# Side-chain swaps in a nanobody against a BON domain-containing protein

An arginine projecting from a helix is the landmark of this site on the BON domain-containing protein of Micromonospora siamensis. The binder is a nanobody (VHH). Every structure described here, and every gain, loss or unchanged result, is computed rather than measured.

Target sequence: MVMFWPFPDDHTWGGAAGVPDLGDDDARIATAVARLLATHAATRRQRLTVSAQNRVVILTGAVSDPHARRIAGTLAWQAPGVADVCNALRLPTPRQRA

Starting nanobody: QVQLQESGGGLVQAGGSLRLSCTTSGLTSSIIVMSWFRQAPGEEREFVGAIYRRVGLTDYADSVKGRFTISRDNAKNTFYLQMNSLKTEDTAVYYCAAISSTGTNLMDPYDYWGQGTQVTVSS

Predicted starting complex, target first:
Amino acid sequence: MVMFWPFPDDHTWGGAAGVPDLGDDDARIATAVARLLATHAATRRQRLTVSAQNRVVILTGAVSDPHARRIAGTLAWQAPGVADVCNALRLPTPRQRA
Amino acid sequence: QVQLQESGGGLVQAGGSLRLSCTTSGLTSSIIVMSWFRQAPGEEREFVGAIYRRVGLTDYADSVKGRFTISRDNAKNTFYLQMNSLKTEDTAVYYCAAISSTGTNLMDPYDYWGQGTQVTVSS
Repeated sequence: MVMFWPFPDDHTWGGAAGVPDLGDDDARIATAVARLLATHAATRRQRLTVSAQNRVVILTGAVSDPHARRIAGTLAWQAPGVADVCNALRLPTPRQRA
Repeated sequence: QVQLQESGGGLVQAGGSLRLSCTTSGLTSSIIVMSWFRQAPGEEREFVGAIYRRVGLTDYADSVKGRFTISRDNAKNTFYLQMNSLKTEDTAVYYCAAISSTGTNLMDPYDYWGQGTQVTVSS
């Protein structure tokens, strides 16, 4: 699992390195999704990891309930340029009783 | 750049209705969320509700659910807050605020704010 915290205090515009700018669009998408997740009551207190690759948003981490998971996916689709969303958020596993 | 201007505030009796408008101009296609906030004297600013770019997603504070509705008219670049069944505790200055797809501030996602419009609900 790759943790991606979009722009924890460092961001790089990839055009200066001469590499095709696929990651540039992905960085903008990941940033927009992270900012969207900060707005909604269901998601703003959840610790989520957002990354984007080839315009596919990947959501990872754990959320408290299925509603938070569904809203996070819907919010990811709000960012312009998203081609697909991989919602890999996990829910708490109930503790087994023996 | 995006500019926001609220209008439609005023005095209304409890139980009444009022519709606020937020007119947007500039780079309006960059707006991905439009939200309403309110602030009563001596209180912190309070989230009221939000409408998201794609159809079907809204969010409302519990205190206004079922009474307030956010909508938009893309032809007029205008967002609305329809307030029904108004109570005296709804008295506040109401602000619209926008999140841009090009914004980068992770600590505060609202890039643009209107100047506010006063709503006063009398009993």

Numbering is sequential along each chain, not by an antibody scheme. Initially, the binder's CDR3 loop surrounds target Arg35 with backbone hydrogen bonds and a salt bridge from Asp111. CDR2 lies against target His40, Leu75 and Gln78, and CDR1 against Leu36 and Pro80. Each variant is made from and compared with the reference, the best design so far. All swaps are in the binder.

## 1. Tyr52 to Asn and Leu57 to Tyr

In this model, swapping Tyr52 to Asn and Leu57 to Tyr appears to leave the nanobody far worse at binding. Tyr52 originally rests against target Leu36, His40, Leu75 and Gln78 and hydrogen-bonds to Thr39, while Leu57 meets target Thr74 and Leu75. Asparagine may underfill its space, or the new tyrosine may crowd the helix, but the variant cannot be placed reliably enough to tell. The start remains the reference.

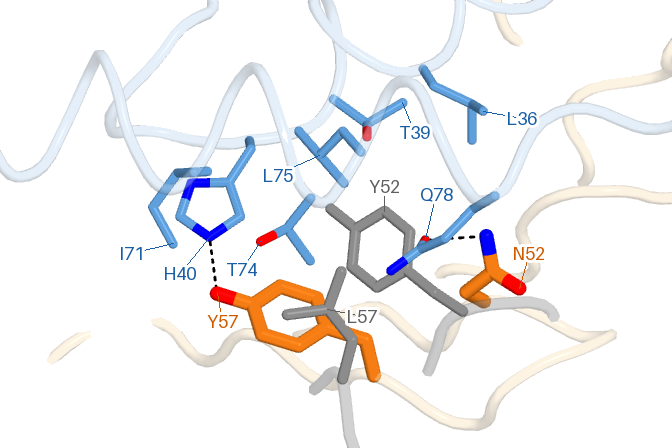
Tyr52 to Asn and Leu57 to Tyr near target Thr39, His40 and Leu75, with old side chains gray, new ones orange and target residues blue. Dashes in these pictures mark polar contacts in a single prediction; the text follows the consensus of the predictions, so the two can differ.

## 2. Ser100 to Val and Asn105 to Asp

The predicted outcome of Ser100 to Val with Asn105 to Asp is essentially no change. Both positions still hydrogen-bond to target Arg35 through the backbone, which may explain why these side chains are tolerated. Binder Arg54 loses contact with target Trp77. Neither swap is kept.

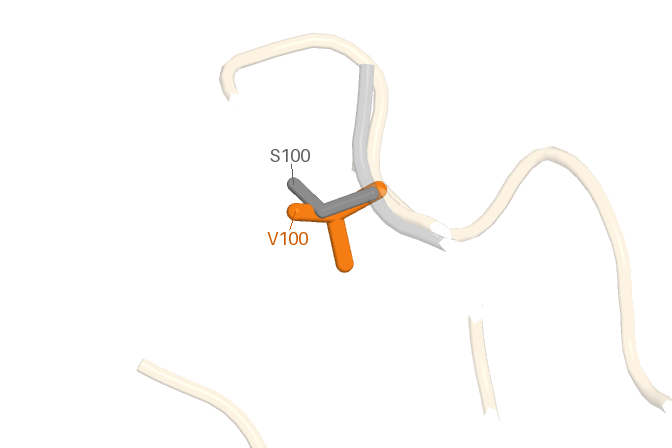
Ser100 to Val, with no target residue near enough to draw.

## 3. Asn105 to Gln and Pro109 to Arg

If we introduce Asn105 to Gln and Pro109 to Arg, we see looser predicted binding. Arg109 keeps the backbone hydrogen bond to target Arg35 but lacks proline's packing against Arg35 and Thr39. Binder positions 100 and 105 also lose their backbone bonds to Arg35, suggesting a poorer fit of the loop around it. The reference stands.

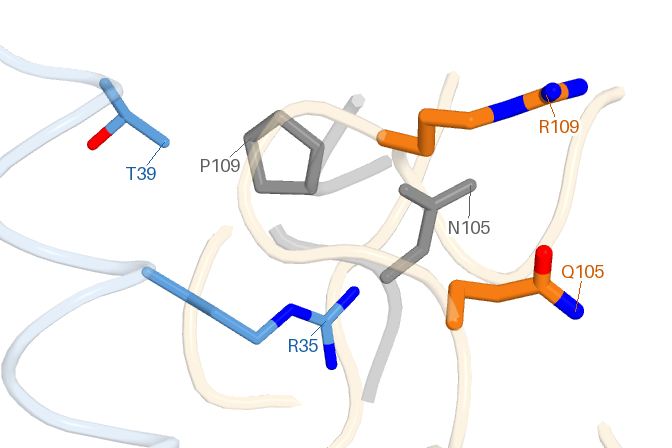
Asn105 to Gln and Pro109 to Arg beside target Arg35 and Thr39.

## 4. Arg53 to Leu and Ser100 to Val

As modelled, Arg53 to Leu with Ser100 to Val makes the nanobody better at binding. Leu53 gives up arginine's hydrogen bonds to target Gln78, but binder Ile32 and Arg54 form new ones to that residue, and Arg54 now reaches target Pro80. Val100 preserves the backbone bond to target Arg35. The gain may reflect the loops resettling around Gln78, although neither swap is tested alone. Both enter the new reference.

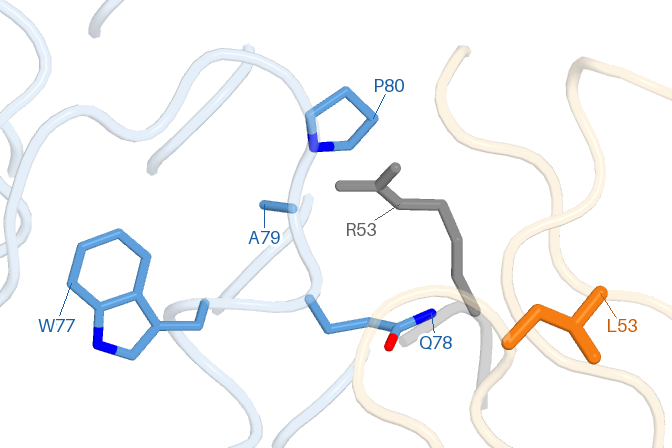
Arg53 to Leu beside target Trp77, Gln78, Ala79 and Pro80.

## 5. Leu57 to Ile and Pro109 to Phe

The computed result of Leu57 to Ile with Pro109 to Phe is a large loss in target engagement. Position 57 moves from target Ile71 to Thr74 and Leu75. Phe109 retains proline's contacts and adds target Phe7 and Ala38, so the contacts do not explain the loss. One possibility is that the loop needs proline's rigid ring. Both swaps are discarded.

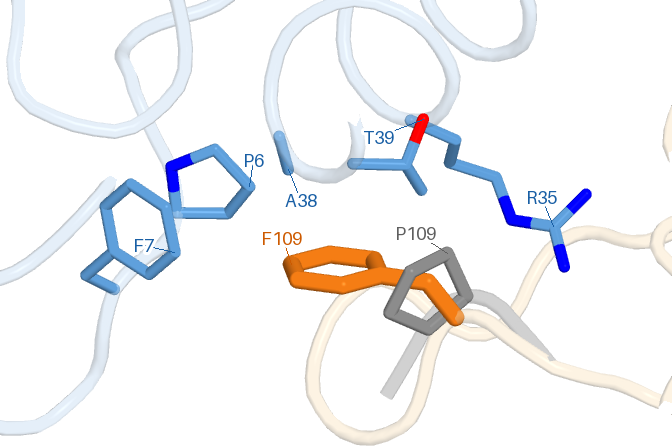
Pro109 to Phe near target Phe7, Arg35, Ala38 and Thr39, with the old binder laid onto the new pose.

## 6. Leu53 to Ile and Leu57 to Ile

With Leu53 to Ile and Leu57 to Ile, predicted binding holds about steady. Position 53 still only grazes target Gln78, and position 57 trades target Ile71 for Thr74. Both swaps conserve size and hydrophobicity, and their tolerance makes Phe109 the likelier cause of the preceding loss. The reference is unchanged.

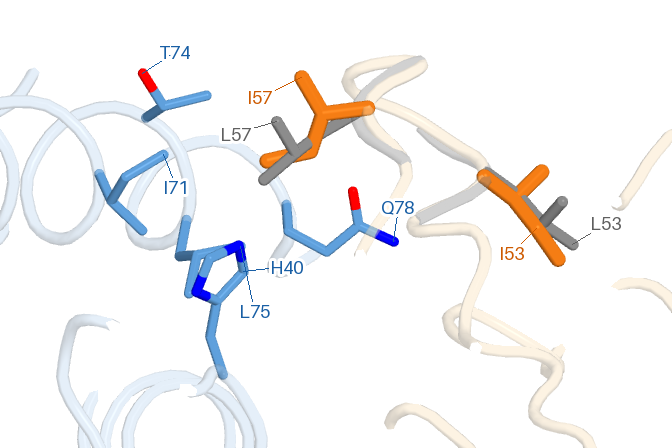
Leu53 to Ile and Leu57 to Ile with target Ile71, Thr74, Leu75 and Gln78.

## 7. Ile32 to Asp and Ile99 to Val

In this model, Ile32 to Asp with Ile99 to Val appears to improve binding. Asp32 keeps the backbone hydrogen bond to target Gln78 but loses contact with Leu36. The shorter Val99 draws back from target Thr39, against which binder Tyr52 now packs. Trimming one side chain may let another settle closer, but the gain belongs to the pair, and both swaps are carried forward.

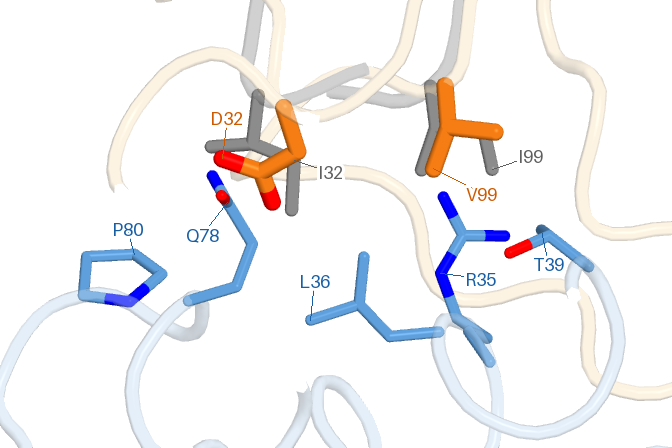
Ile32 to Asp and Ile99 to Val among target Arg35, Leu36, Thr39 and Gln78.

## 8. Val99 to Arg and Thr104 to Ser

The predicted outcome of Val99 to Arg with Thr104 to Ser is a large loss. Where valine only skims the surface, Arg99 reaches target Leu36 and the backbone of target Ala32, but also brings a positive charge close to Arg35. Binder Val100 loses its backbone bond to that arginine. Repulsion is a plausible cause, since position 104 stays marginal to the interface. Neither swap is retained.

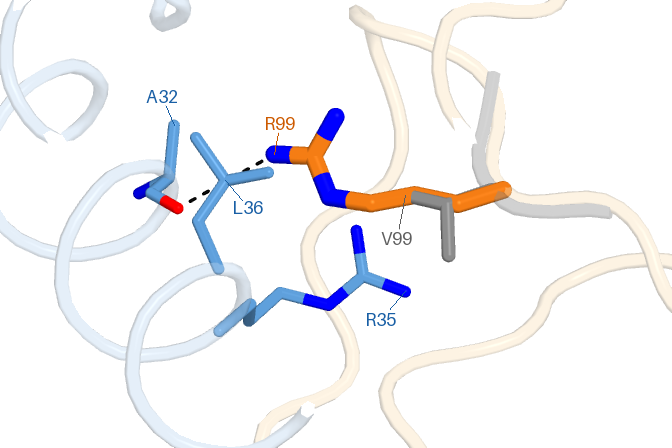
Val99 to Arg near target Ala32, Arg35 and Leu36, with the old binder laid onto the new pose.

## 9. Asp32 to Ile and Leu57 to Ile

If we introduce Asp32 to Ile and Leu57 to Ile, computed binding stays about level. Ile32 adds packing against target Leu36 and Pro80 and keeps the backbone bond to Gln78, while position 57 again shifts from target Ile71 to Thr74. Aspartate thus seems dispensable, hinting that Val99 matters more in variant 7. The reference keeps Asp32 and Leu57.

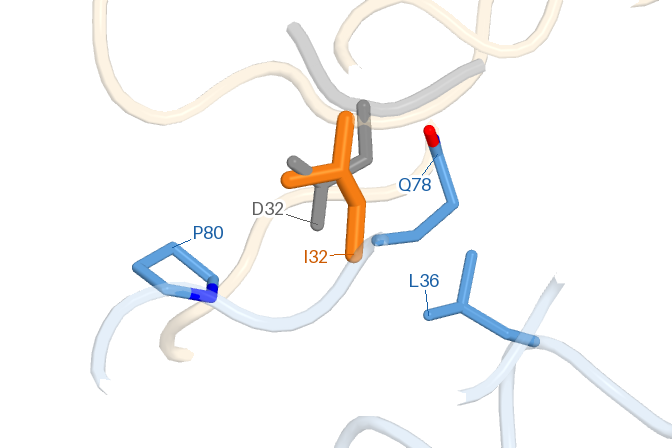
Asp32 to Ile beside target Leu36, Gln78 and Pro80.

## 10. Arg54 to Leu and Asp59 to Tyr

As modelled, Arg54 to Leu with Asp59 to Tyr leaves binding about the same. Leu54 still touches target Gln78, without arginine's hydrogen bonds or its contact with Pro80. Tyr59 lies against target His40 as aspartate does. The lost bonds may contribute little, or be offset by changes such as new packing of binder Pro109 against target Ala38. The swaps are not adopted.

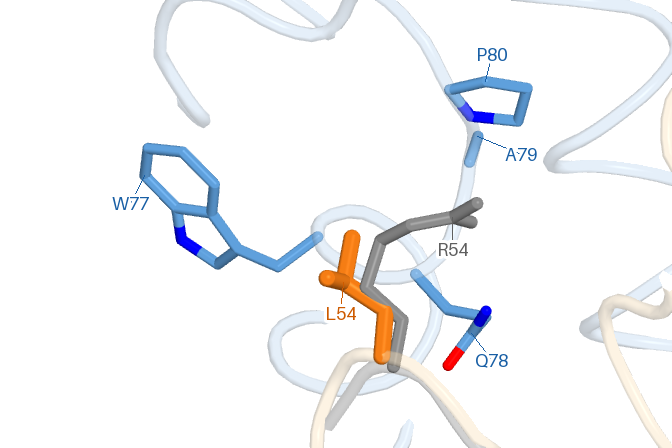
Arg54 to Leu beside target Trp77, Gln78, Ala79 and Pro80.

## 11. Tyr52 to His and Arg54 to Gln

The computed effect of Tyr52 to His with Arg54 to Gln is a loss in engagement. His52 still hydrogen-bonds to target Thr39 and meets His40 and Leu75, but no longer packs against Leu36 or Thr39. Gln54 loses the hydrogen bonds to target Gln78. Because variant 10 tolerates losing those bonds, the smaller ring at 52 is the likelier cause. The reference stands.

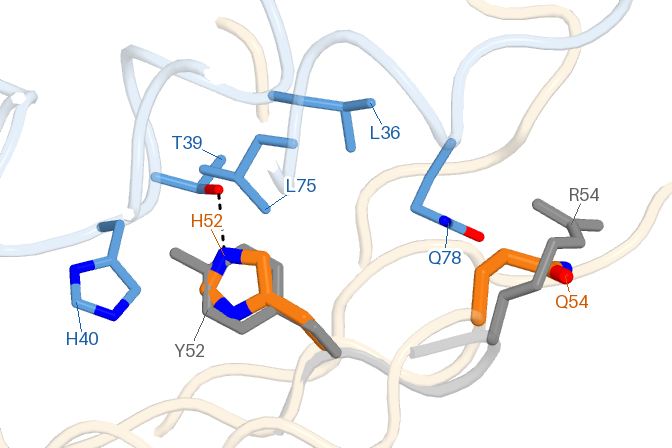
Tyr52 to His and Arg54 to Gln near target Leu36, Thr39 and Gln78, with the old binder laid onto the new pose.

## 12. Val33 to Ala and Met34 to Val

With Val33 to Ala and Met34 to Val, we see tighter predicted binding. Position 33 only brushes the target before and after, and position 34 has no consistent contact, so the effect is probably indirect. Smaller side chains may reseat the loops: binder Asp32 gains packing against target Leu36 and Gln78, and binder Leu57 against target Leu75, while Tyr52 stops packing against target Thr39. Both swaps join the reference.

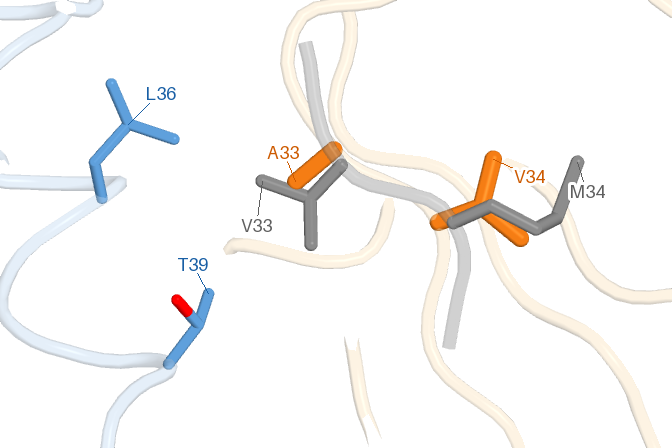
Val33 to Ala and Met34 to Val with target Leu36 and Thr39.

## 13. Arg54 to Phe and Ser101 to Asn

In this model, Arg54 to Phe with Ser101 to Asn appears to make binding far worse. In the reference, Arg54 hydrogen-bonds to target Gln78 and Ser101 sits against target Pro80. A rigid aromatic ring or a bulkier replacement for serine may fit this helix end poorly, but no dependable pose is available to show it. Both swaps are dropped.

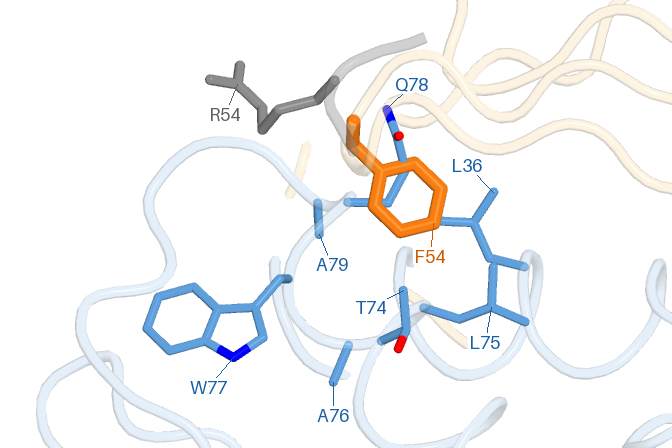
Arg54 to Phe near target Trp77 and Gln78, with the variant laid onto the earlier design's pose.

## 14. Tyr52 to Phe and Leu57 to Ala

The predicted outcome of Tyr52 to Phe with Leu57 to Ala is a large loss. Phe52 keeps the ring packing but lacks the hydroxyl, and the hydrogen bond to target Thr39 disappears. Ala57 no longer reaches target Ile71 or Leu75. Either the missing polar anchor or the reduced hydrophobic cover could be responsible. The reference is unchanged.

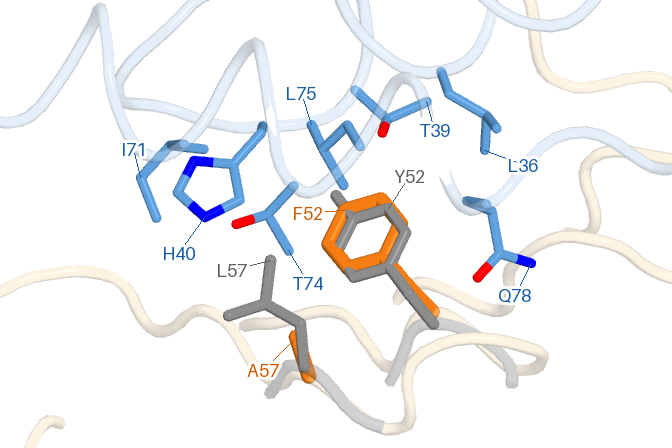
Tyr52 to Phe and Leu57 to Ala among target Thr39, His40, Ile71 and Leu75.

## 15. Asp32 to Leu and Thr104 to Pro

If we introduce Asp32 to Leu and Thr104 to Pro, modelled binding loosens. Leu32 keeps contact with target Leu36 and the backbone bond to Gln78, exchanging packing against Gln78 for Pro80. Binder Leu53 loses a backbone bond to Gln78 that it makes in the current reference. Pro104 stays peripheral, though it might strain the loop around target Arg35. The contacts do not separate these explanations, and neither swap is kept.

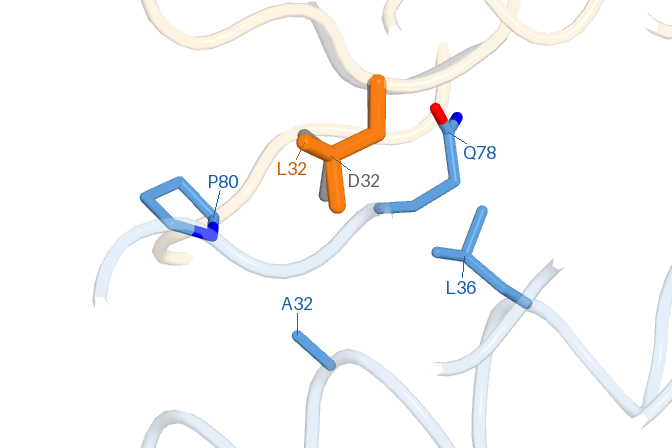
Asp32 to Leu beside target Ala32, Leu36, Gln78 and Pro80.

## 16. Pro109 to Val and Tyr110 to Leu

As modelled, Pro109 to Val with Tyr110 to Leu leaves the nanobody far worse at binding. Both original residues rest against target Thr39, and Pro109 also engages target Arg35. Removing both rings may undo the shape of this part of CDR3, although the variant's placement is too uncertain to assign new contacts. The swaps are discarded.

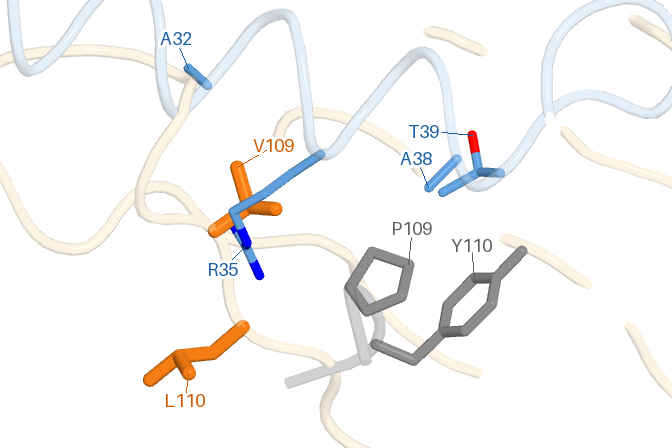
Pro109 to Val and Tyr110 to Leu near target Arg35 and Thr39, with the variant laid onto the earlier design's pose.

## The resulting design

Variant 12 is the best overall, with a confidently modelled interface and far better predicted binding than the start. It carries Ile32 to Asp, Val33 to Ala, Met34 to Val, Arg53 to Leu, Ile99 to Val and Ser100 to Val.

Final nanobody: QVQLQESGGGLVQAGGSLRLSCTTSGLTSSIDAVSWFRQAPGEEREFVGAIYLRVGLTDYADSVKGRFTISRDNAKNTFYLQMNSLKTEDTAVYYCAAVVSTGTNLMDPYDYWGQGTQVTVSS

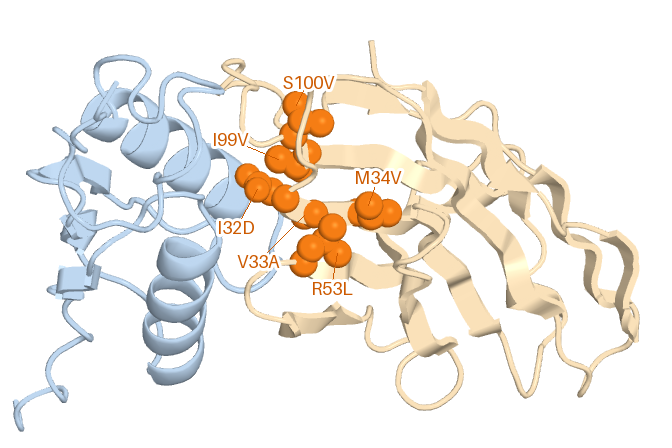
The whole final complex, with the target pale blue, the binder pale orange and side chains that differ from the start as orange spheres.

## What this target wants from a binder

The predictions favor a CDR3 that holds target Arg35 through the backbone at positions 100, 103, 105 and 109, supported by Leu106 packing and the negative charge of Asp111. They favor keeping Pro109, with Tyr110 beside it on target Thr39. In CDR2, they favor tyrosine at 52, whose ring covers target Leu36, His40 and Leu75 while its hydroxyl can bond to Thr39, and leucine or isoleucine at 57. Target Gln78 is held largely by the binder's backbone at 32 and 53 to 55, and some side-chain variation is tolerated at 32, 53 and 54.

Predicted gains come around these anchors, in variants with smaller side chains at 33, 34 and 99 and an aliphatic one at 53. Because all swaps come in pairs, single-residue preferences remain inferences. With that limit, the predictions argue against replacing Tyr52 or Pro109, shortening 57 to alanine, combining Phe54 with Asn101, or placing a positive charge beside target Arg35.